# Mutating a minibinder against an ATP-binding cassette domain-containing protein

The surface covered by this binder is a largely hydrophobic patch of helices and loops, rich in phenylalanine and tryptophan, with charged residues at its edge. It belongs to an ATP-binding cassette domain-containing protein from the Terrabacteria group, and the sequence used may represent a single domain. All structures and changes in binding described here were computed, not measured.

Target sequence: MKIAVMGYSGAGKSTLAKALSGHYQCPLLYLDTVNFEPGWVERDPEKGREIVTRFMQNSSWVIDGNYARFYQPQRLQQADCIIWMNYARVRCFFRALKRYYRHKGRARESCAPGCVEKFDWAFAWWILWAGRTREKRAHYRQIVEQYAPKVVILKNDRQVARFLKNLP

Starting binder, 86 residues: SKEDLMSVEEFKKLFLEMLEFRRKRQGVDVSETLKAVRENDSFEVYKKILRGLIKELPDTNPFKIMVKALLMVAERQEKLHKEAAQ

Predicted starting complex, target first:
């Protein structure tokens, strides 16, 4: 089983990816841990691509993240299922804010080592617009159209719960 | 660049999404704000409304953070639109 999880920041991609990894007994990769070194320093993209290439040699996997720079066409082509977490941005904003207060000053396993949870203006701007500009929305639409038979669109926590309950 | 631009119409959608979410979660009457927005469609009007809300909302209200974020968006977008017009 190979599953690509994509979605807007604040939707809960990493939580869903972890649940899927546990259910199918698949290795799990968070692309944020590939893109960033400690302190939110971006990794050399070539080194990041090497990590992804090595990880994709597994016979099964769950990959959480959108990053086009890390072989996105290959990930989507090889995936048996592509999950698109298309949550409303105001919902994502408050979900991210609640998560920040719950985990204030601590790193999450879905983040690179030494990358603590934060909620600043740059992240708020990313959730509200920069991560879902017209161009980015068009890109997600194109993925859904291209891979339609294997795309699952989840828009809220009830749909996520129903999806998880009905997993084969 | 122009790819970072948010049209006034796109900002209006975001602002209305915030108002509806607040109405549902906090039970507030948003009708006067809706009238003001429907009759005017400019970043100037949105900034005025948002500044008023920031002044009135207590720091304990989680929507104050959202309102502050929207004000920063409106201010940045107004500046970017002026730059793009040159």

The binder began with its N-terminal loop and helices 1 and 4 facing the target. At each step, a script mutated the parent sequence, meaning the best design so far, and the variant was compared with that parent.

## Step 1: K13E

Binder K13, in helix 1, only grazed target R89. Changing it to glutamate was predicted to be deleterious, and the mutation was dropped. An acid beside an arginine might look attractive, but the variant could not be placed reliably on the target, and so slight an original contact does not explain why.

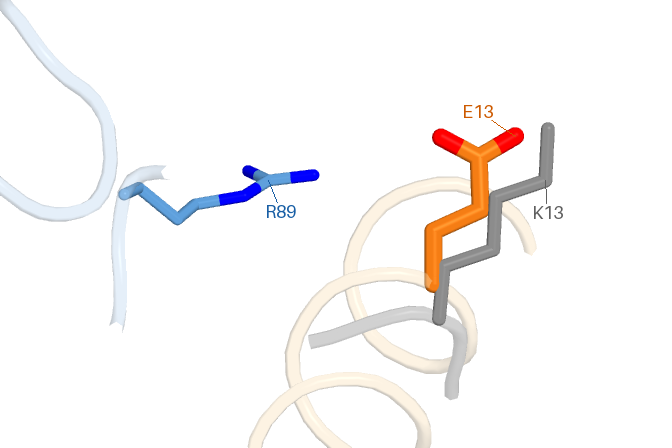
K13E beside target R89, with the old side chain in gray, the new one in orange and target residues in blue. Throughout, dashed lines are the polar contacts of just the one model drawn; a bond that most other predictions lack is treated as absent in the text.

## Step 2: K13Q, L34E and M66I

Binder K13 brushed target R89, L34 in helix 2 had no lasting target contact, and M66 in helix 4 lay against target F93, F94 and L128. The combination ranked worse and was discarded. Its placement was uncertain. Branched isoleucine may have fitted methionine's space poorly, but the three mutations cannot be separated.

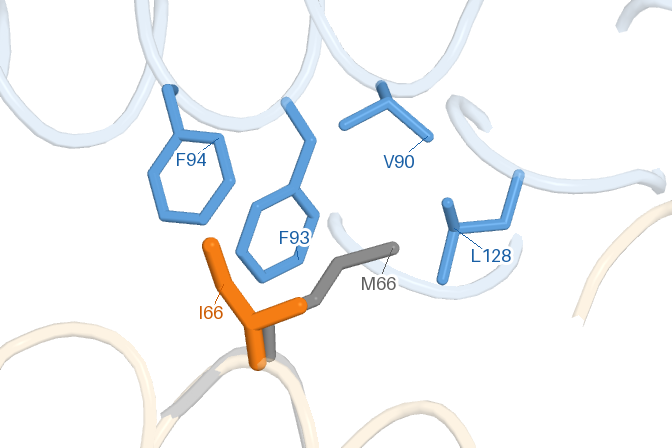
M66I among target V90, F93, F94 and L128, with the variant overlaid on the parent's pose.

## Step 3: L14S

Binder L14, in helix 1, rested on target R89 and L128. Serine there underperformed in silico, so leucine stayed. No dependable binding arrangement emerged, probably because a small polar side chain could not cover the nonpolar surface that leucine had.

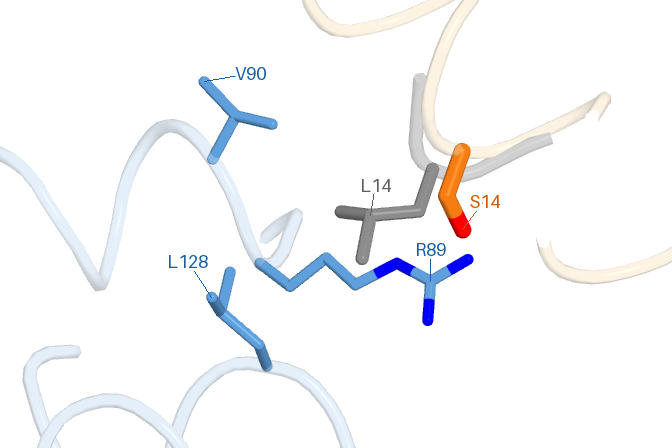
L14S near target R89, V90 and L128, with the variant overlaid on the parent's pose.

## Step 4: F21L, M66L and V73L

Binder F21 met target V90 and F94, M66 met F93, F94 and L128, and V73 met W121 and W125. Making all three leucine was predicted to be neutral, and the parent was retained. Binder L21 kept both partners, while L66 lost target L128 and L73 lost target W121. The salt bridge from binder E17 to target R89 also disappeared. Preserving hydrophobic character may have been enough, although opposing effects could have cancelled.

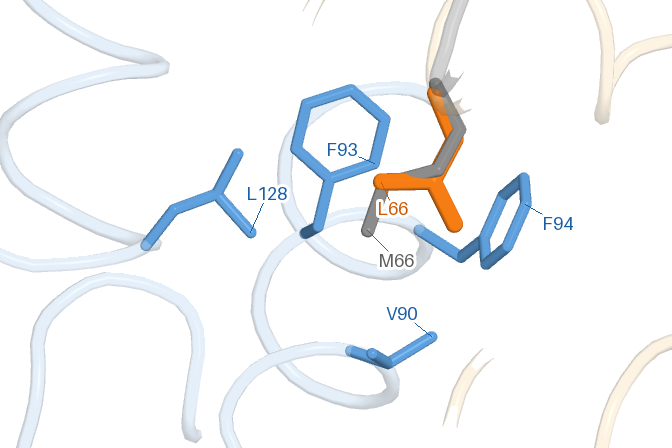
M66L among target V90, F93, F94 and L128.

## Step 5: F21Y

Binder F21, in helix 1, leaned on target V90 and F94. Tyrosine outperformed it by a wide margin in silico and entered the parent sequence. The ring kept the same partners, and binder E3 no longer sat close to the like-charged target E135. Tyrosine may suit the border of a hydrophobic patch by keeping the ring while offering a hydroxyl to water, but the contacts do not explain so large a gain.

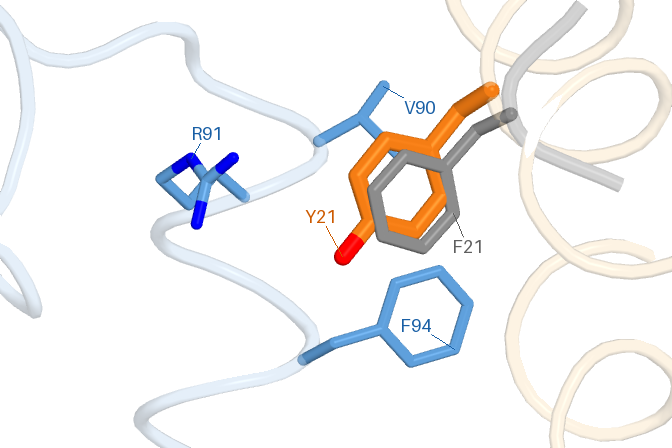
F21Y beside target V90, R91 and F94.

## Step 6: L5M

Binder L5, in the N-terminal loop, made only glancing contact with target W129. Methionine was predicted to be beneficial and was carried forward. It skimmed target W129 and R134, while binder D4 regained a backbone hydrogen bond to W129 and binder E10 settled against R134 again. The benefit may have been indirect, with the more flexible side chain letting its neighbors sit better.

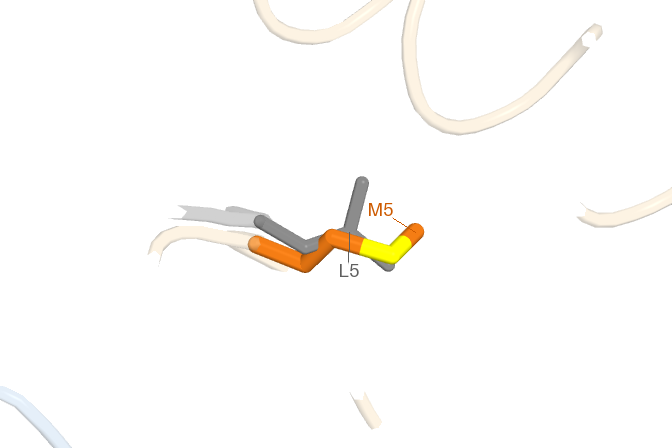
L5M, with no target residue near enough to be drawn.

## Step 7: K13R

Binder K13 still lay at the fringe of target R89. Arginine was expected to hurt binding and was not adopted. It stayed just as peripheral, but the D4 hydrogen bond and E10 packing recovered in step 6 were lost. Those distant changes may account for the result, since the binder's charge was unchanged.

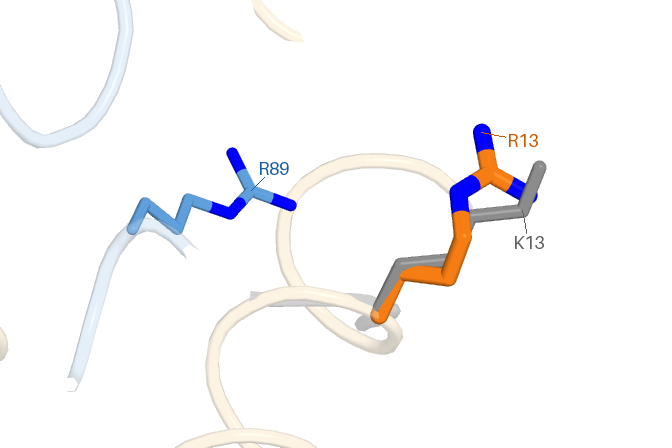
K13R beside target R89.

## Step 8: K13E

The mutation from step 1 was applied to the current parent, where binder K13 lightly touched target R89. This time it ranked about level, and lysine stayed. Glutamate also just grazed R89, while binder E10 lost its packing with target R134 and its salt bridge to target R137. The effect of a mutation can evidently depend on the surrounding sequence.

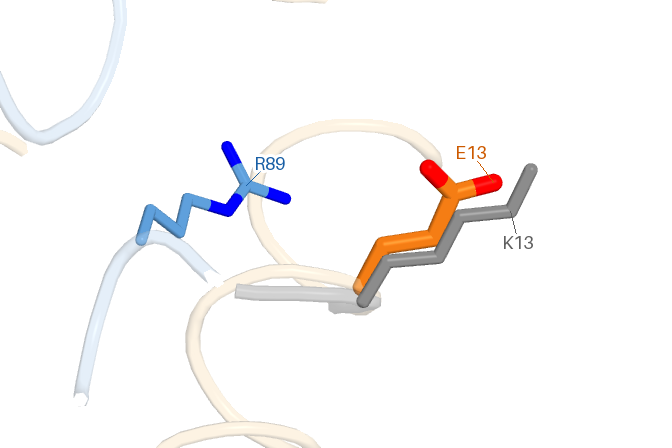
K13E beside target R89.

## Step 9: F63M

Binder F63, in helix 4, sat against target F94. Methionine ranked far worse and was set aside. It still reached F94, so the contacts alone do not explain the drop. A flexible chain may have sat awkwardly in this spot, even though it remained hydrophobic.

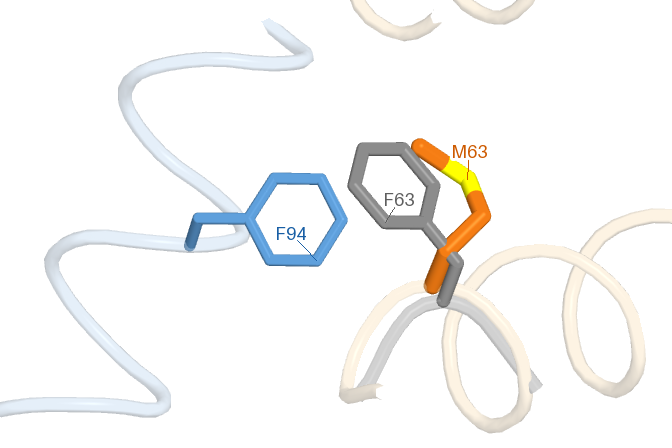
F63M against target F94.

## Step 10: M5N, L14Y and Y21F

Binder M5 skimmed target W129 and R134, L14 rested on R89 and L128, and Y21 covered V90 and F94. Together, the mutations were predicted to be strongly deleterious, and none was kept. The model could not settle on a pose. Y21F undid the large gain of step 5, and tyrosine may have crowded position 14, but their shares of the loss are unknown.

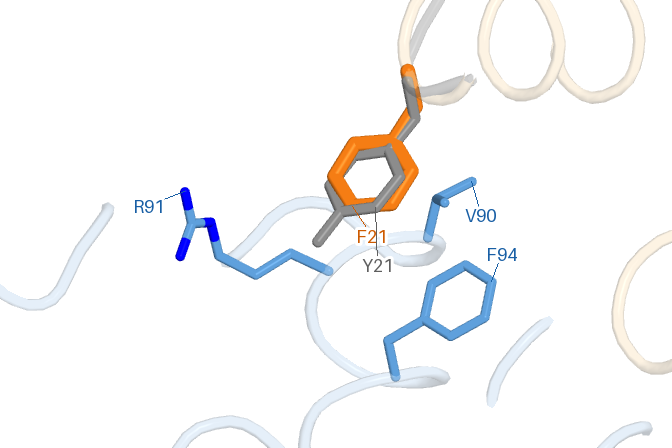
Y21F near target V90, R91 and F94, with the variant overlaid on the parent's pose.

## Step 11: M66G

Binder M66 now nestled among target V90, F93, F94 and L128. Glycine underperformed severely in silico, leaving the parent unchanged. The variant had no trustworthy placement. Removing the side chain presumably emptied the middle of the interface, and glycine also tends to destabilize helices.

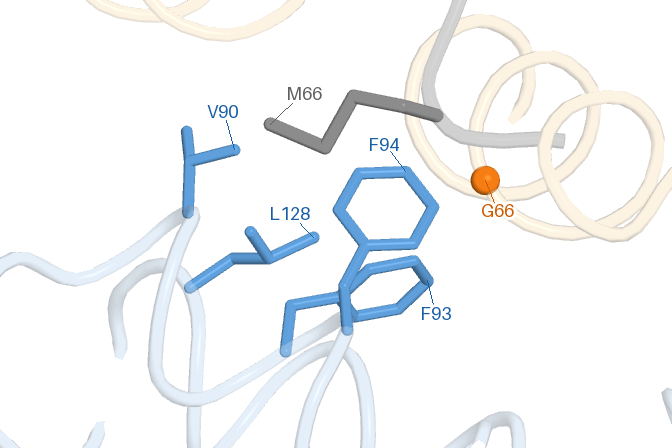
M66G among target V90, F93, F94 and L128.

## Step 12: M72E

Binder M72, in helix 4, lay against target W121. Glutamate was expected to help and joined the parent sequence. It maintained that contact, although binder E10 lost its salt bridge to target R137. Glutamate's methylene groups can rest on a ring while its carboxylate faces water, which may suit a partly exposed position.

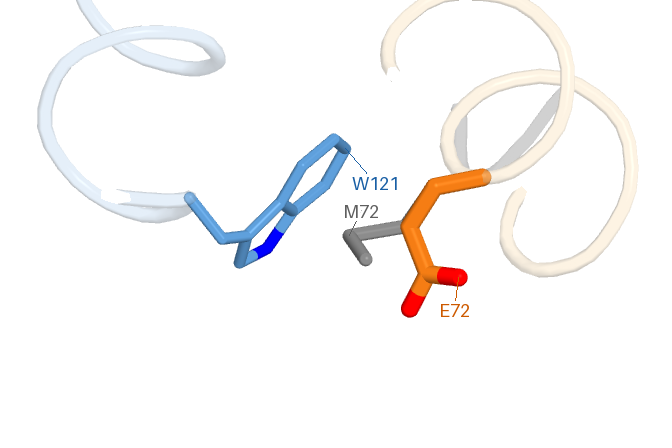
M72E against target W121.

## Step 13: E3T, M66Y and R76N

Binder E3 brushed target W129, T133 and E135, M66 occupied the site between V90, F93, F94 and L128, and R76 lay on W121. This set ranked far worse and was dropped. Its position on the target was unresolved. Tyrosine may have been too bulky at 66, and asparagine too short at 76, but no mutation was isolated.

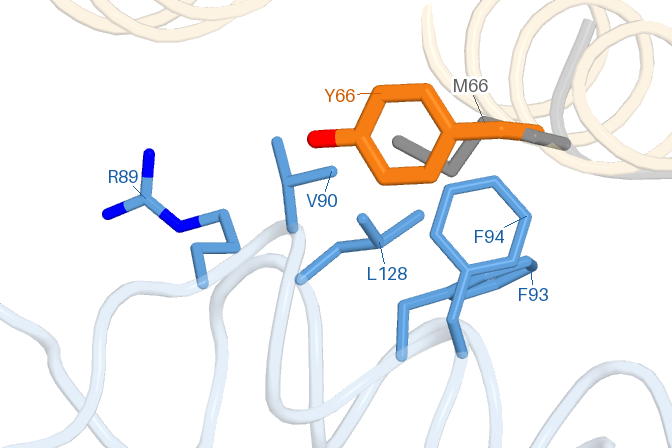
M66Y among target R89, V90, F93, F94 and L128.

## Step 14: T33I, A69Y and V73I

Binder T33, in helix 2, had no persistent target contact. In helix 4, A69 touched target F93, and V73 touched W121 and W125. The variant outperformed its parent in silico, and all three mutations were carried forward.

Binder Y69 reached across target F93, F119, D120, W121 and A124, whereas I73 held only W125 and I33 stayed off the interface. Binder Y21 gained target R91, while I65 lost target F93 and E10 lost its packing with target R134. Tyrosine filling unused space is a plausible explanation, but the credit belongs to the set.

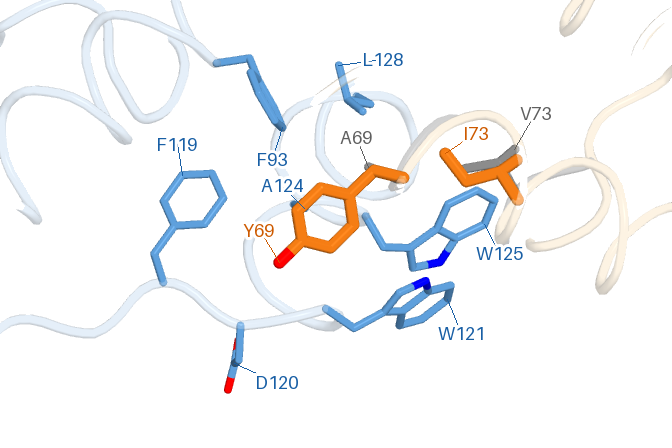
A69Y and V73I near target F93, F119, D120, W121, A124, W125 and L128.

## Step 15: L14Q, I65F and M66K

Binder L14 contacted target R89 and L128, I65 contacted L97, and M66 contacted V90, F93, F94 and L128. The combination was predicted to be highly deleterious and was rejected.

The binder moved to a different site. Its Q14 had no stable partner, F65 met target M1, C81, V152 and P168, and K66 lay on target P149 and hydrogen-bonded to the backbone of V151. Placing polar and charged groups at two hydrophobic positions probably made the original site unfavorable.

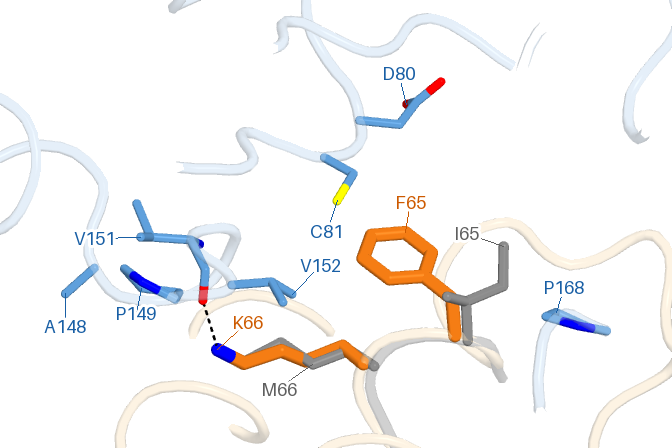
I65F and M66K near target C81, P149, V151, V152 and P168, with the old binder overlaid on the new pose.

## Step 16: M5Q

Binder M5 now only skirted target W129. Glutamine was predicted to be neutral, so methionine remained. The new residue made the same faint contact, suggesting that a long, flexible side chain need not be hydrophobic here.

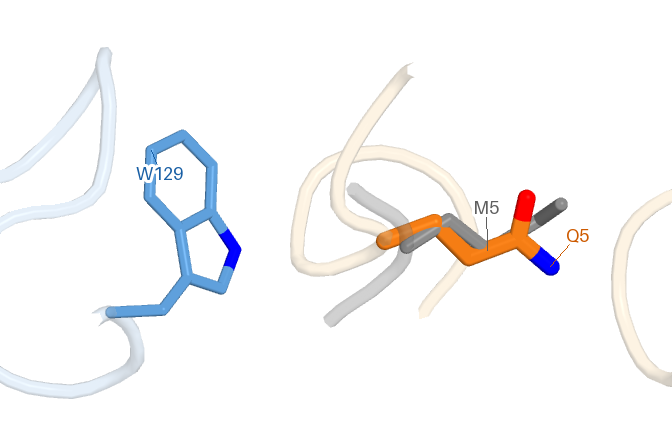
M5Q near target W129.

## Step 17: M66V

Binder M66 still bridged target V90, F93, F94 and L128. Valine was expected to hurt considerably and was not kept. Of those partners it retained only F93, and the pose shifted, breaking the salt bridge from binder E10 to target R134 and the contact from binder Y69 to target D120. Valine was probably too short to span the site.

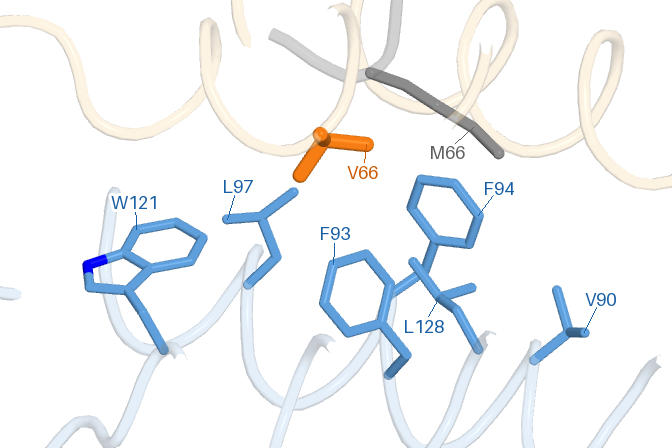
M66V among target V90, F93, F94, L97, W121 and L128.

## Step 18: P62E, F63A and L70I

In helix 4, binder P62 grazed target F94, F63 pressed against it, and L70 grazed target L128. The variant ranked about the same, and the parent stood.

Binder E62 now lay against F94, A63 made only faint contact with it, and I70 had no lasting partner. Binder I73 picked up target L128 as M66 lost it, Y21 lost target R91, and E3 moved away from target E135. Glutamate may have compensated for the missing ring, so this result does not show that F63A alone would be tolerated.

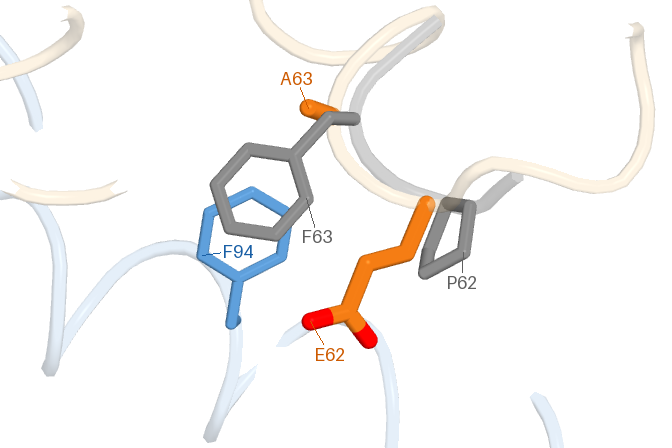
P62E and F63A beside target F94.

## The resulting design

The best design was the one from step 14, carrying L5M, F21Y, T33I, A69Y, M72E and V73I. It ranked far better than the start, and its interface was predicted with confidence.

Final binder: SKEDMMSVEEFKKLFLEMLEYRRKRQGVDVSEILKAVRENDSFEVYKKILRGLIKELPDTNPFKIMVKYLLEIAERQEKLHKEAAQ

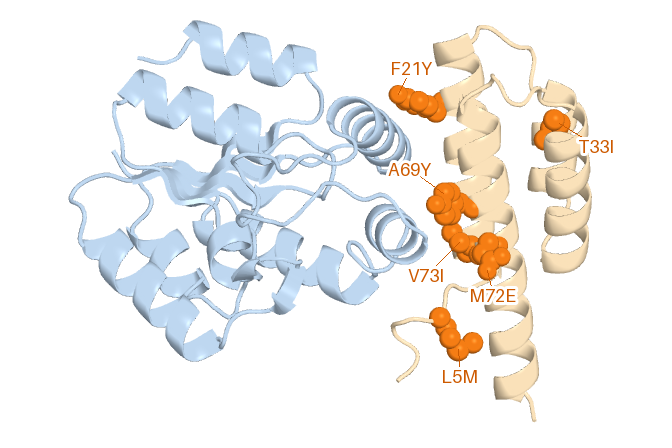
The final complex, with the target in pale blue, the binder in pale orange and side chains that differ from the start as orange spheres.

## What this target wants from a binder

The predictions favored a hydrophobic center, with binder M66 reaching target V90, F93, F94 and L128, and binder L14 covering target R89 and L128. Leucine at 66 was tolerated in one combination. Variants with small, beta-branched, aromatic or charged residues there all ranked worse, as did every variant replacing L14, although many carried other mutations.

Around that center, the predictions favored aromatic side chains. Binder Y21, by target V90, R91 and F94, gave the largest single gain, and Y69 spread from target F93 toward W121 as part of an improved set. Phenylalanine was preferred to methionine at binder position 63. Binder I65 covered target L97, while M6 and I73 met target W125.

At the rim, the favored design used long polar side chains: binder E72 and R76 lay on target W121, and E10 and E17 formed salt bridges with target R134 and R89. Binder position 5 accepted methionine or glutamine, and no replacement for K13 helped. Above all, the predictions argued against shrinking the central hydrophobic residues or making them polar.